The target was a homeobox domain-containing protein from Zophobas morio.

Target sequence: MWSTPERQTARRVLGNFIKNHTAPSEEECRNILLQEPCLKNRTPLQLKAWAYNQIKNVYYRKGPQQRKRWTTPEKAIVRNVFSNYINQKTYPSSEECRRVLELNPELQGRTVPQIKSFLQHAATKH

Starting binder sequence: DAIDAMFEAMLKILDRAMERARQEEEEDEEDEEDDEAAYARMRSLFRMFDRMQNIYLRLKAAAAQ

Backbone model:
Amino acid sequence: MWSTPERQTARRVLGNFIKNHTAPSEEECRNILLQEPCLKNRTPLQLKAWAYNQIKNVYYRKGPQQRKRWTTPEKAIVRNVFSNYINQKTYPSSEECRRVLELNPELQGRTVPQIKSFLQHAATKH
Amino acid sequence: DAIDAMFEAMLKILDRAMERARQEEEEDEEDEEDDEAAYARMRSLFRMFDRMQNIYLRLKAAAAQ
Repeated sequence: MWSTPERQTARRVLGNFIKNHTAPSEEECRNILLQEPCLKNRTPLQLKAWAYNQIKNVYYRKGPQQRKRWTTPEKAIVRNVFSNYINQKTYPSSEECRRVLELNPELQGRTVPQIKSFLQHAATKH
Repeated sequence: DAIDAMFEAMLKILDRAMERARQEEEEDEEDEEDDEAAYARMRSLFRMFDRMQNIYLRLKAAAAQ
């Protein structure tokens, strides 16, 4: 269906989209097609479909294990540090979250929005 | 073209589902059962996409005849 040069070009220009589990918008597709002579016979519809064909493999083979699930040590730290917020169904400030991230290397790679979302979910389950 | 519009509608459904999944990841819902259910929903949508893409390709080939 797609030639080898077309596939190589698509992997190159769509790689970050596929890695991030995001399909390009119609405007992004049009810009890519304007810049890539190898894809001159393709349409935005075809390019977006090609991206989704690659992204679906993530869901067939590498579903939840590619997402960074909260580990048991990570959960324990956040529940301990923010237990009062969970019990009172309130949220710490962004600065408090950043400080906890800095002080706890087990939370390396986590973000402030992730902590807030964890606490929201924990409060509803509690 | 009605054939293209049908397939575009499927892709818009995927666009919305992917955006919803990204928003849920940003909110970092931590229920492991919810994560599995979200992945199962996405797998089901991609199975529908596969079927629609096959129908789309067959219809386009027939129209080009």

All structures and binding effects described here were predicted by computation, and none is an experimental observation.

## Design 1: M18F

The starting binder was the first template. M18F replaced a methionine in its first helix that lay against target H21, Y52 and Y59. Predicted affinity was essentially unchanged, and the template was kept. The phenylalanine retained only Y52, and the binder shifted, bringing its E8 near the like-charged target E26 and pairing its E30 with target R79. Gains and losses may have balanced.

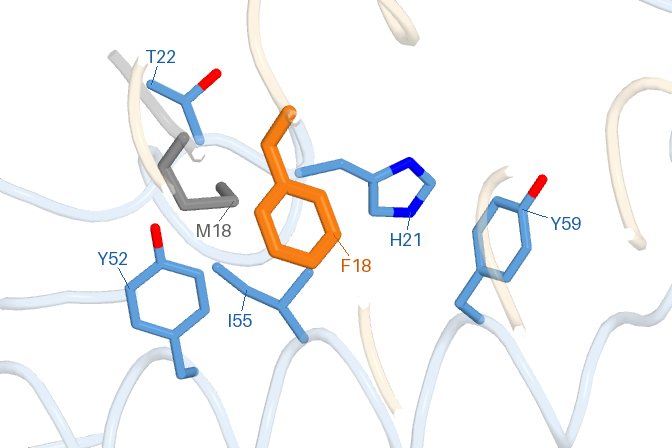
M18F beside target H21, Y52 and Y59, with the old side chain gray, the new one orange and target residues blue. Dashes in these pictures mark polar contacts in a single prediction; the discussion ignores those that don't recur across predictions.

## Design 2: Y39N

Y39N removed a second-helix tyrosine that rested on target Y59, G63 and P64 and hydrogen-bonded to the G63 backbone. The mutation was predicted to be tolerated, without advantage. The smaller asparagine only grazed this patch as the binder moved, suggesting that the ring was dispensable.

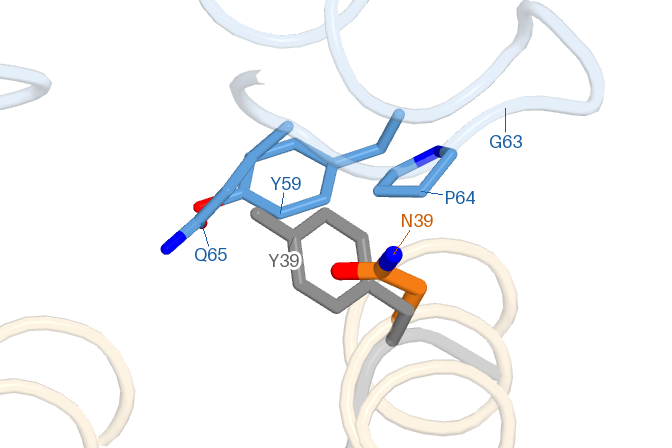
Y39N near target Y59, G63 and P64, with the old binder overlaid on the new pose.

## Design 3: E32A and F49I

Binder E32 touched target R69 and made a backbone hydrogen bond with it, while binder F49 lay against target A49, Y52 and N53. With E32A and F49I, predicted affinity was far lower, and no reliable binding arrangement emerged. A branched isoleucine may have been a poor substitute for the broad ring, but the loss at position 32 could also have been responsible.

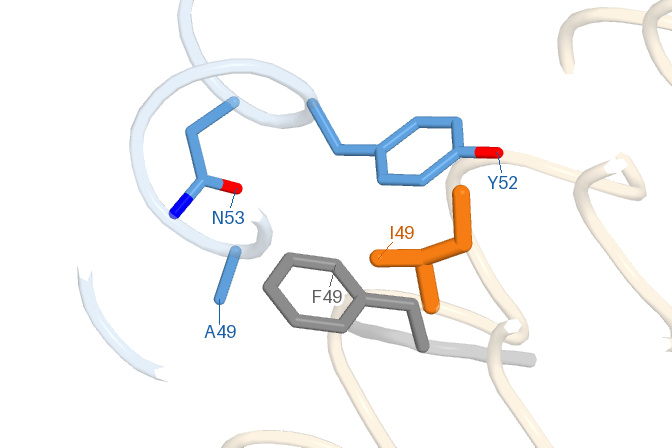
F49I beside target A49, Y52 and N53.

## Design 4: D50L

D50L removed an aspartate that formed a salt bridge with target K56 and a hydrogen bond with target Y60. The design scored level with the template in the prediction. Leucine made nonpolar contact with both residues, while binder F46 lost Y60 as the binder moved. The salt bridge apparently contributed little net benefit, as is common for exposed ion pairs.

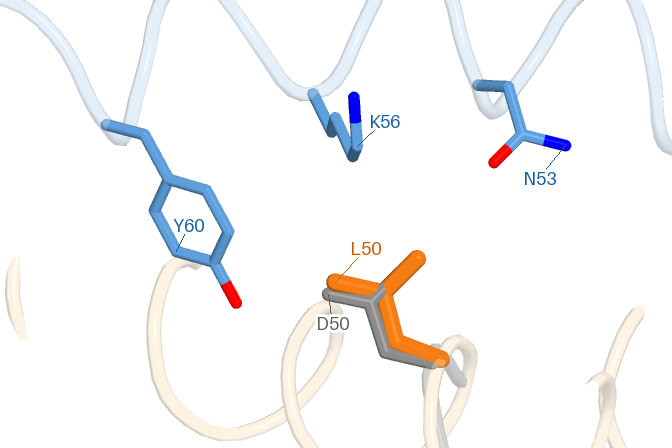
D50L near target K56 and Y60, with the old binder superimposed.

## Design 5: L14M and Y56R

L14M and Y56R altered binder residues that touched target Y52 and L45, respectively. Predicted affinity decreased. In a shifted complex, methionine stayed against Y52 and added a backbone hydrogen bond, whereas arginine scarcely reached L45. Trading an aromatic ring for a charge beside a leucine was a plausible cost, although neither mutation was tested alone.

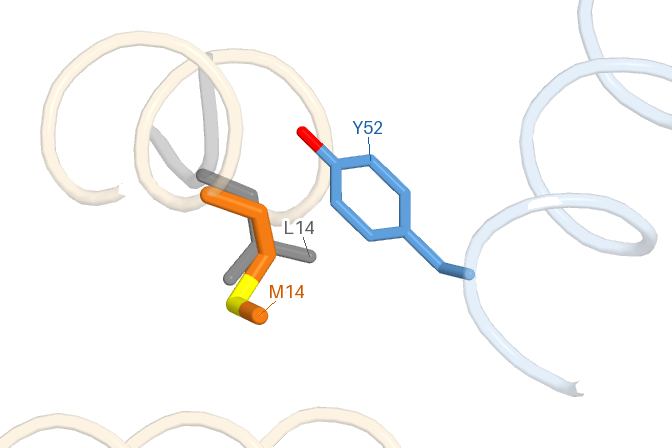
L14M beside target Y52.

## Design 6: D28L and F46I

D28L changed a residue that merely brushed target S117, and F46I changed one nestled among target Y52, K56, Y59 and Y60. The design was inferior by the predicted score. L28 found no lasting partner, and I46 kept only K56 and Y59. The binder also slid, separating its L11 from target L45 and its D50 from target Y60. Reduced coverage of the tyrosines may explain the decline, though D28L could have contributed.

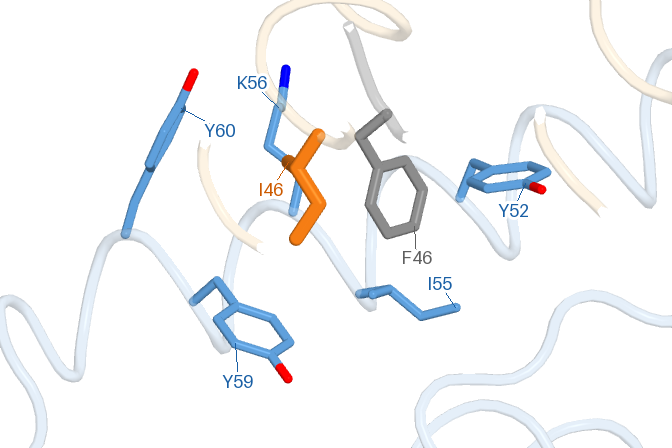
F46I among target Y52, K56, Y59 and Y60.

## Design 7: D50V

D50V returned to the aspartate that bonded with target K56 and Y60. Predicted affinity stayed about the same, leaving the template in place. Valine touched only K56, and binder F46 again slipped away from Y60. Since even a short nonpolar side chain sufficed, the position seemed to need neither charge nor hydrogen bonding.

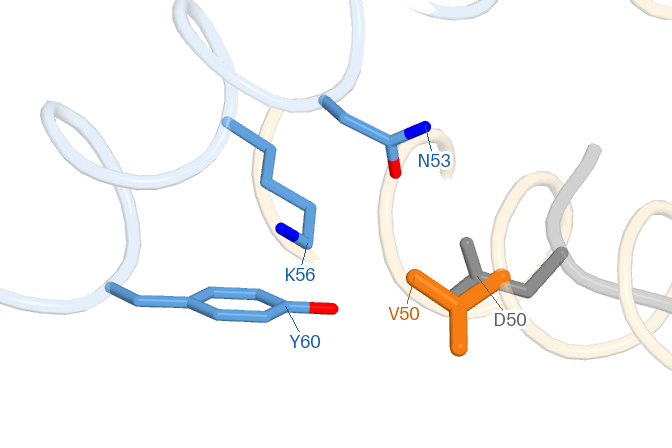
D50V near target N53, K56 and Y60.

## Design 8: L11P and D28T

L11P replaced a leucine set against target L45, K48 and Y52, and D28T replaced the aspartate that skimmed target S117. The pair was predicted to be severely damaging, and the binder could not be placed with confidence. Proline lacks the amide hydrogen that a helix needs, so it probably distorted the first helix while removing a hydrophobic contact. The effect of D28T was not separated.

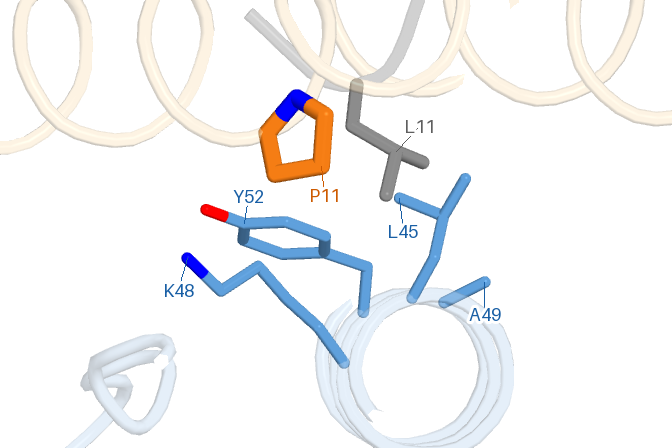
L11P beside target L45, K48 and Y52.

## Design 9: E29D

E29D shortened a glutamate in the binder's loop that made only glancing contact with target H121. The mutation was predicted to be neutral. The binder moved, and the aspartate had no persistent partner, consistent with a peripheral position that had little to lose.

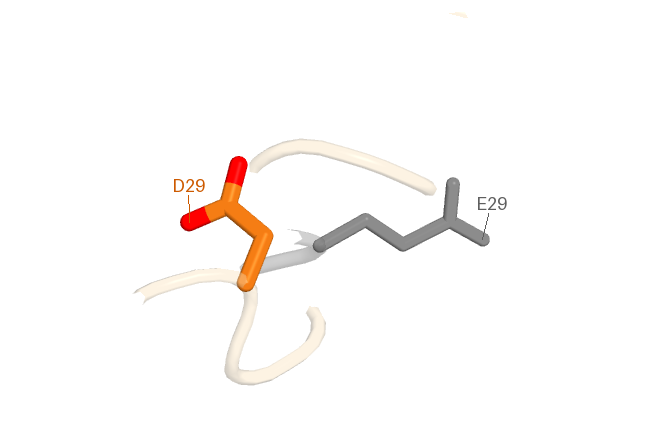
E29D with the old binder overlaid and no target residue close enough to draw.

## Design 10: E8S and E32D

E8S removed a glutamate lying against target L45, and E32D shortened the one that engaged target R69. Predicted affinity increased, and this design became the template. S8 hydrogen-bonded to target E26 and D32 met target W70, while binder F7 and L11 moved off L45. E8 had approached E26 in several earlier designs, so serine may have replaced a latent repulsion with a favorable bond. The gain could nevertheless be assigned only to the pair.

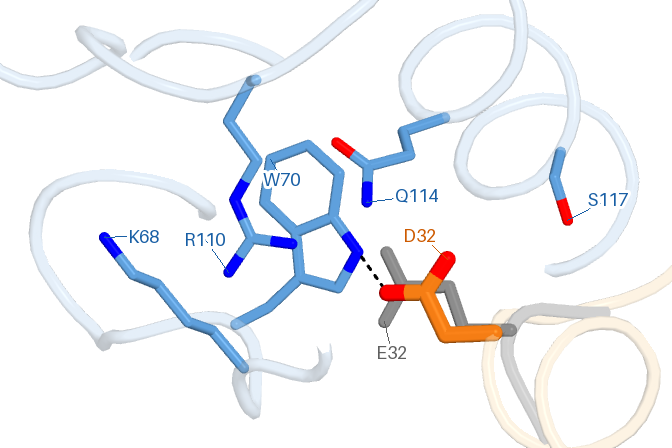
E32D near target K68, W70 and R110, with the old binder superimposed.

## Design 11: E29D and Y39P

In the new template, binder E29 had no regular partner, and binder Y39 lay against target Y59 and K62. E29D with Y39P left predicted affinity about level and was not retained. D29 remained free, and P39 touched target P64. The binder resettled, its R22 reaching target H21 and its E25 bonding to target Y59, which may have offset the missing ring. This proline lay nearer the start of its helix than P11 had, perhaps making it less disruptive.

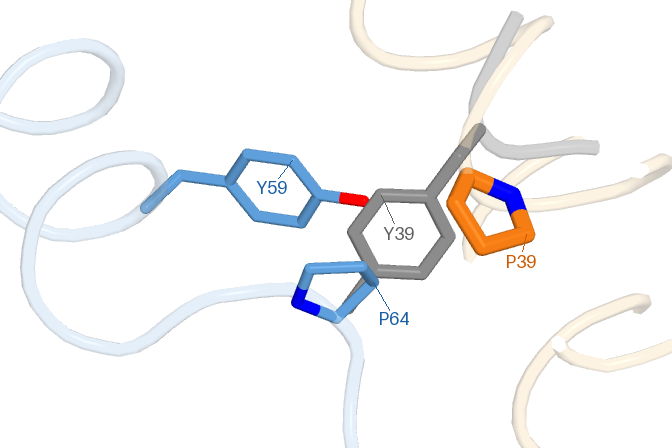
Y39P near target Y59 and P64, with the old binder overlaid.

## Design 12: M10F

M10F replaced a first-helix methionine that had no sustained contact with the target. Predicted affinity was higher, and the mutation joined E8S and E32D in the template. Phenylalanine did not engage the target either. Elsewhere, binder R22 gained target H21 and binder Y39 gained G63 and P64, while binder M18 lost H21 and binder F46 lost Y52 and a backbone bond to Y60. These exchanges did not clearly explain the gain, which might have come from better packing within the binder.

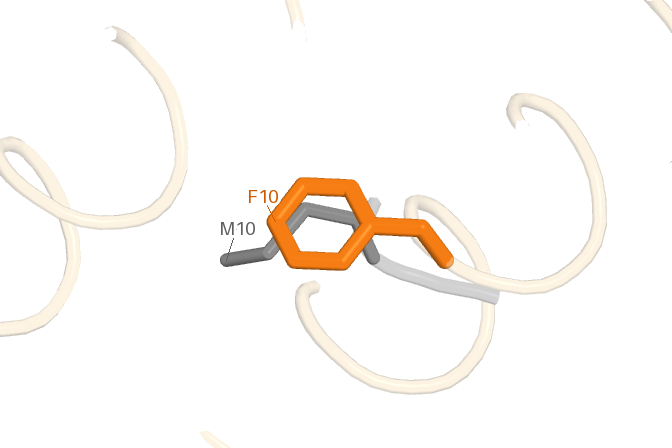
M10F, with no target residue near enough to show.

## Design 13: M18F and R43N

M18F was combined with R43N, changing a methionine that now touched only target Y52 and an arginine at the fringe of target Y60. The design scored below the template in the prediction. Both replacements kept those contacts, and binder D35 gained a salt bridge to target R69, so the interface offered no evident explanation. Asparagine's low helix propensity was one possibility.

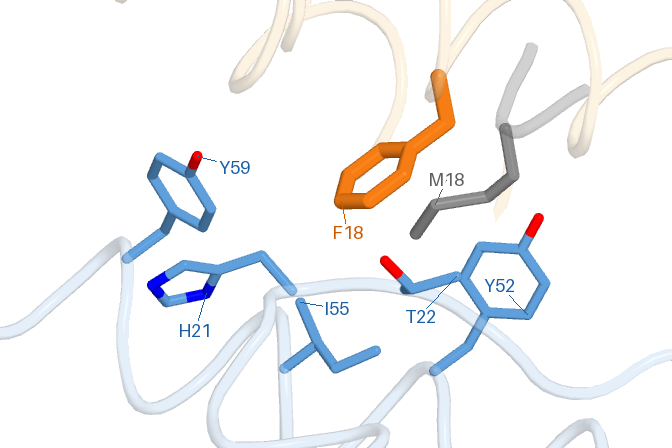
M18F near target H21, Y52 and Y59.

## Design 14: F46D and F49L

F46D and F49L removed neighboring rings on the second helix, the former against target I55, K56 and Y59, the latter against target A49, Y52 and N53. Predicted affinity decreased sharply. The binder docked differently, with D46 meeting target S94 and R98, and L49 meeting target V112, P113 and K116. A carboxylate is costly to bury, and together with the smaller leucine it probably spoiled the original hydrophobic face.

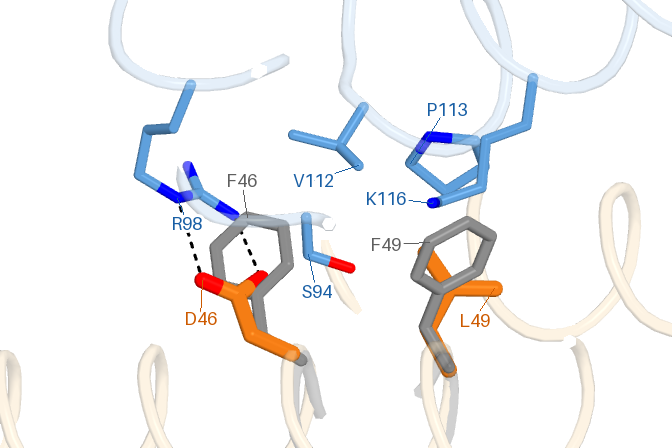
F46D and F49L near target S94, R98, V112, P113 and K116, with the old binder superimposed.

## Design 15: E25A

E25A removed a binder glutamate that hydrogen-bonded to target Y59. The mutation was predicted to be tolerated, and the template stood. Alanine made no stable contact, suggesting that the bond had been worth little more than hydration by water.

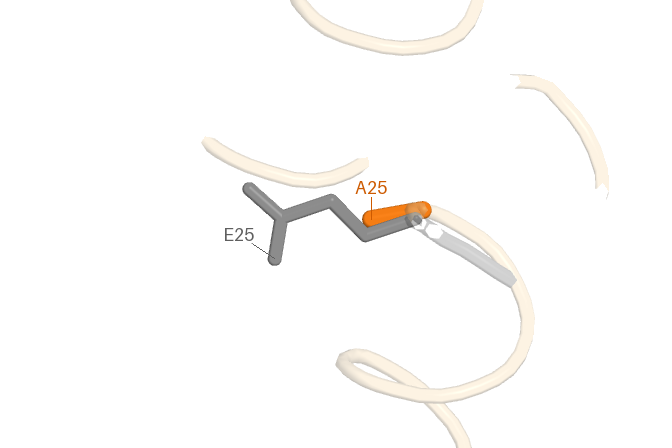
E25A with the old binder overlaid and no target residue within drawing range.

## Design 16: M18F

M18F, at the methionine touching target Y52, was tested alone on the current template. Predicted affinity was neither clearly higher nor lower. The ring kept Y52, and a shift brought binder F7 to target L45 and binder F46 to target Y60. The decline in design 13 therefore probably arose from R43N, alone or in combination.

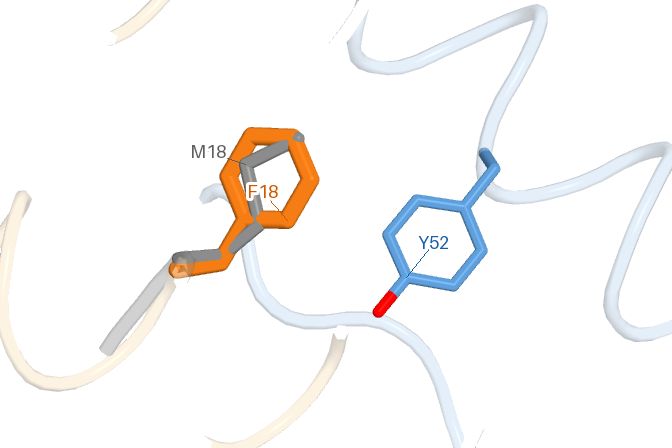
M18F beside target Y52, with the old binder superimposed.

## Design 17: D50Y

D50Y put a large aromatic residue in place of the aspartate paired with target K56. The design was equivalent to the template by the predicted score. Tyrosine formed no lasting contact, which reinforced the inference that the salt bridge was optional.

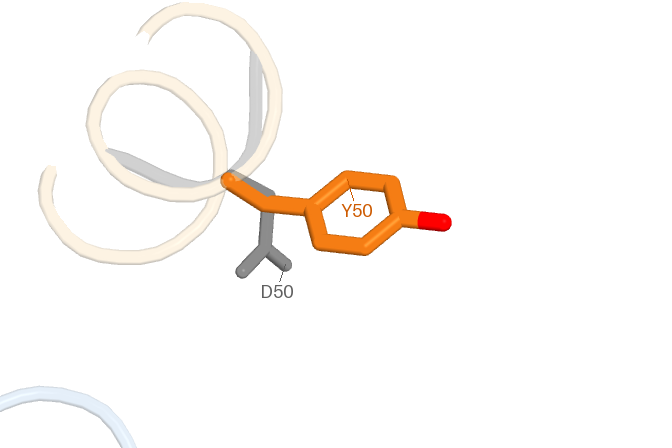
D50Y with the old binder overlaid and no target residue close enough to show.

## The final design

Design 12, carrying E8S, M10F and E32D, was the best overall. Its predicted affinity was far higher than that of the starting binder, and its interface was modelled with confidence.

Final binder sequence: DAIDAMFSAFLKILDRAMERARQEEEEDEEDDEDDEAAYARMRSLFRMFDRMQNIYLRLKAAAAQ

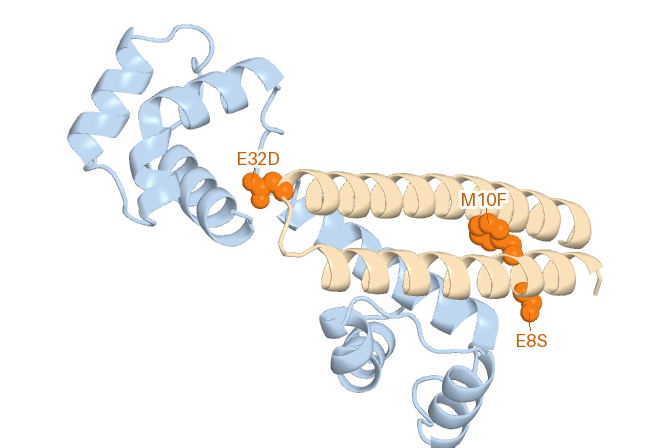
The final complex, with the target pale blue, the binder pale orange and the mutated side chains as orange spheres.

The predictions favored a hydrophobic face spread over both helices. Binder L11, L14, M18 and F49 surrounded target Y52, while binder M42 and F46 covered target Y59. They supported keeping aromatic rings at 46 and 49, leucine at 11 and probably tyrosine at 56, although all the evidence came from paired mutations. Position 18 accepted methionine or phenylalanine.

Around this face, binder D15 bonded to target K48 and Y52, and binder Q53 to target N53, but neither was varied. The favored additions were a small, uncharged hydrogen-bonding residue at 8, facing target E26, together with aspartate at 32, and phenylalanine at 10, away from the target. Binder positions 25, 29, 39 and 50 were permissive.

The predictions argued against proline within the first helix, charge or reduced bulk at the central phenylalanines, and, more tentatively, arginine at 56 or asparagine at 43.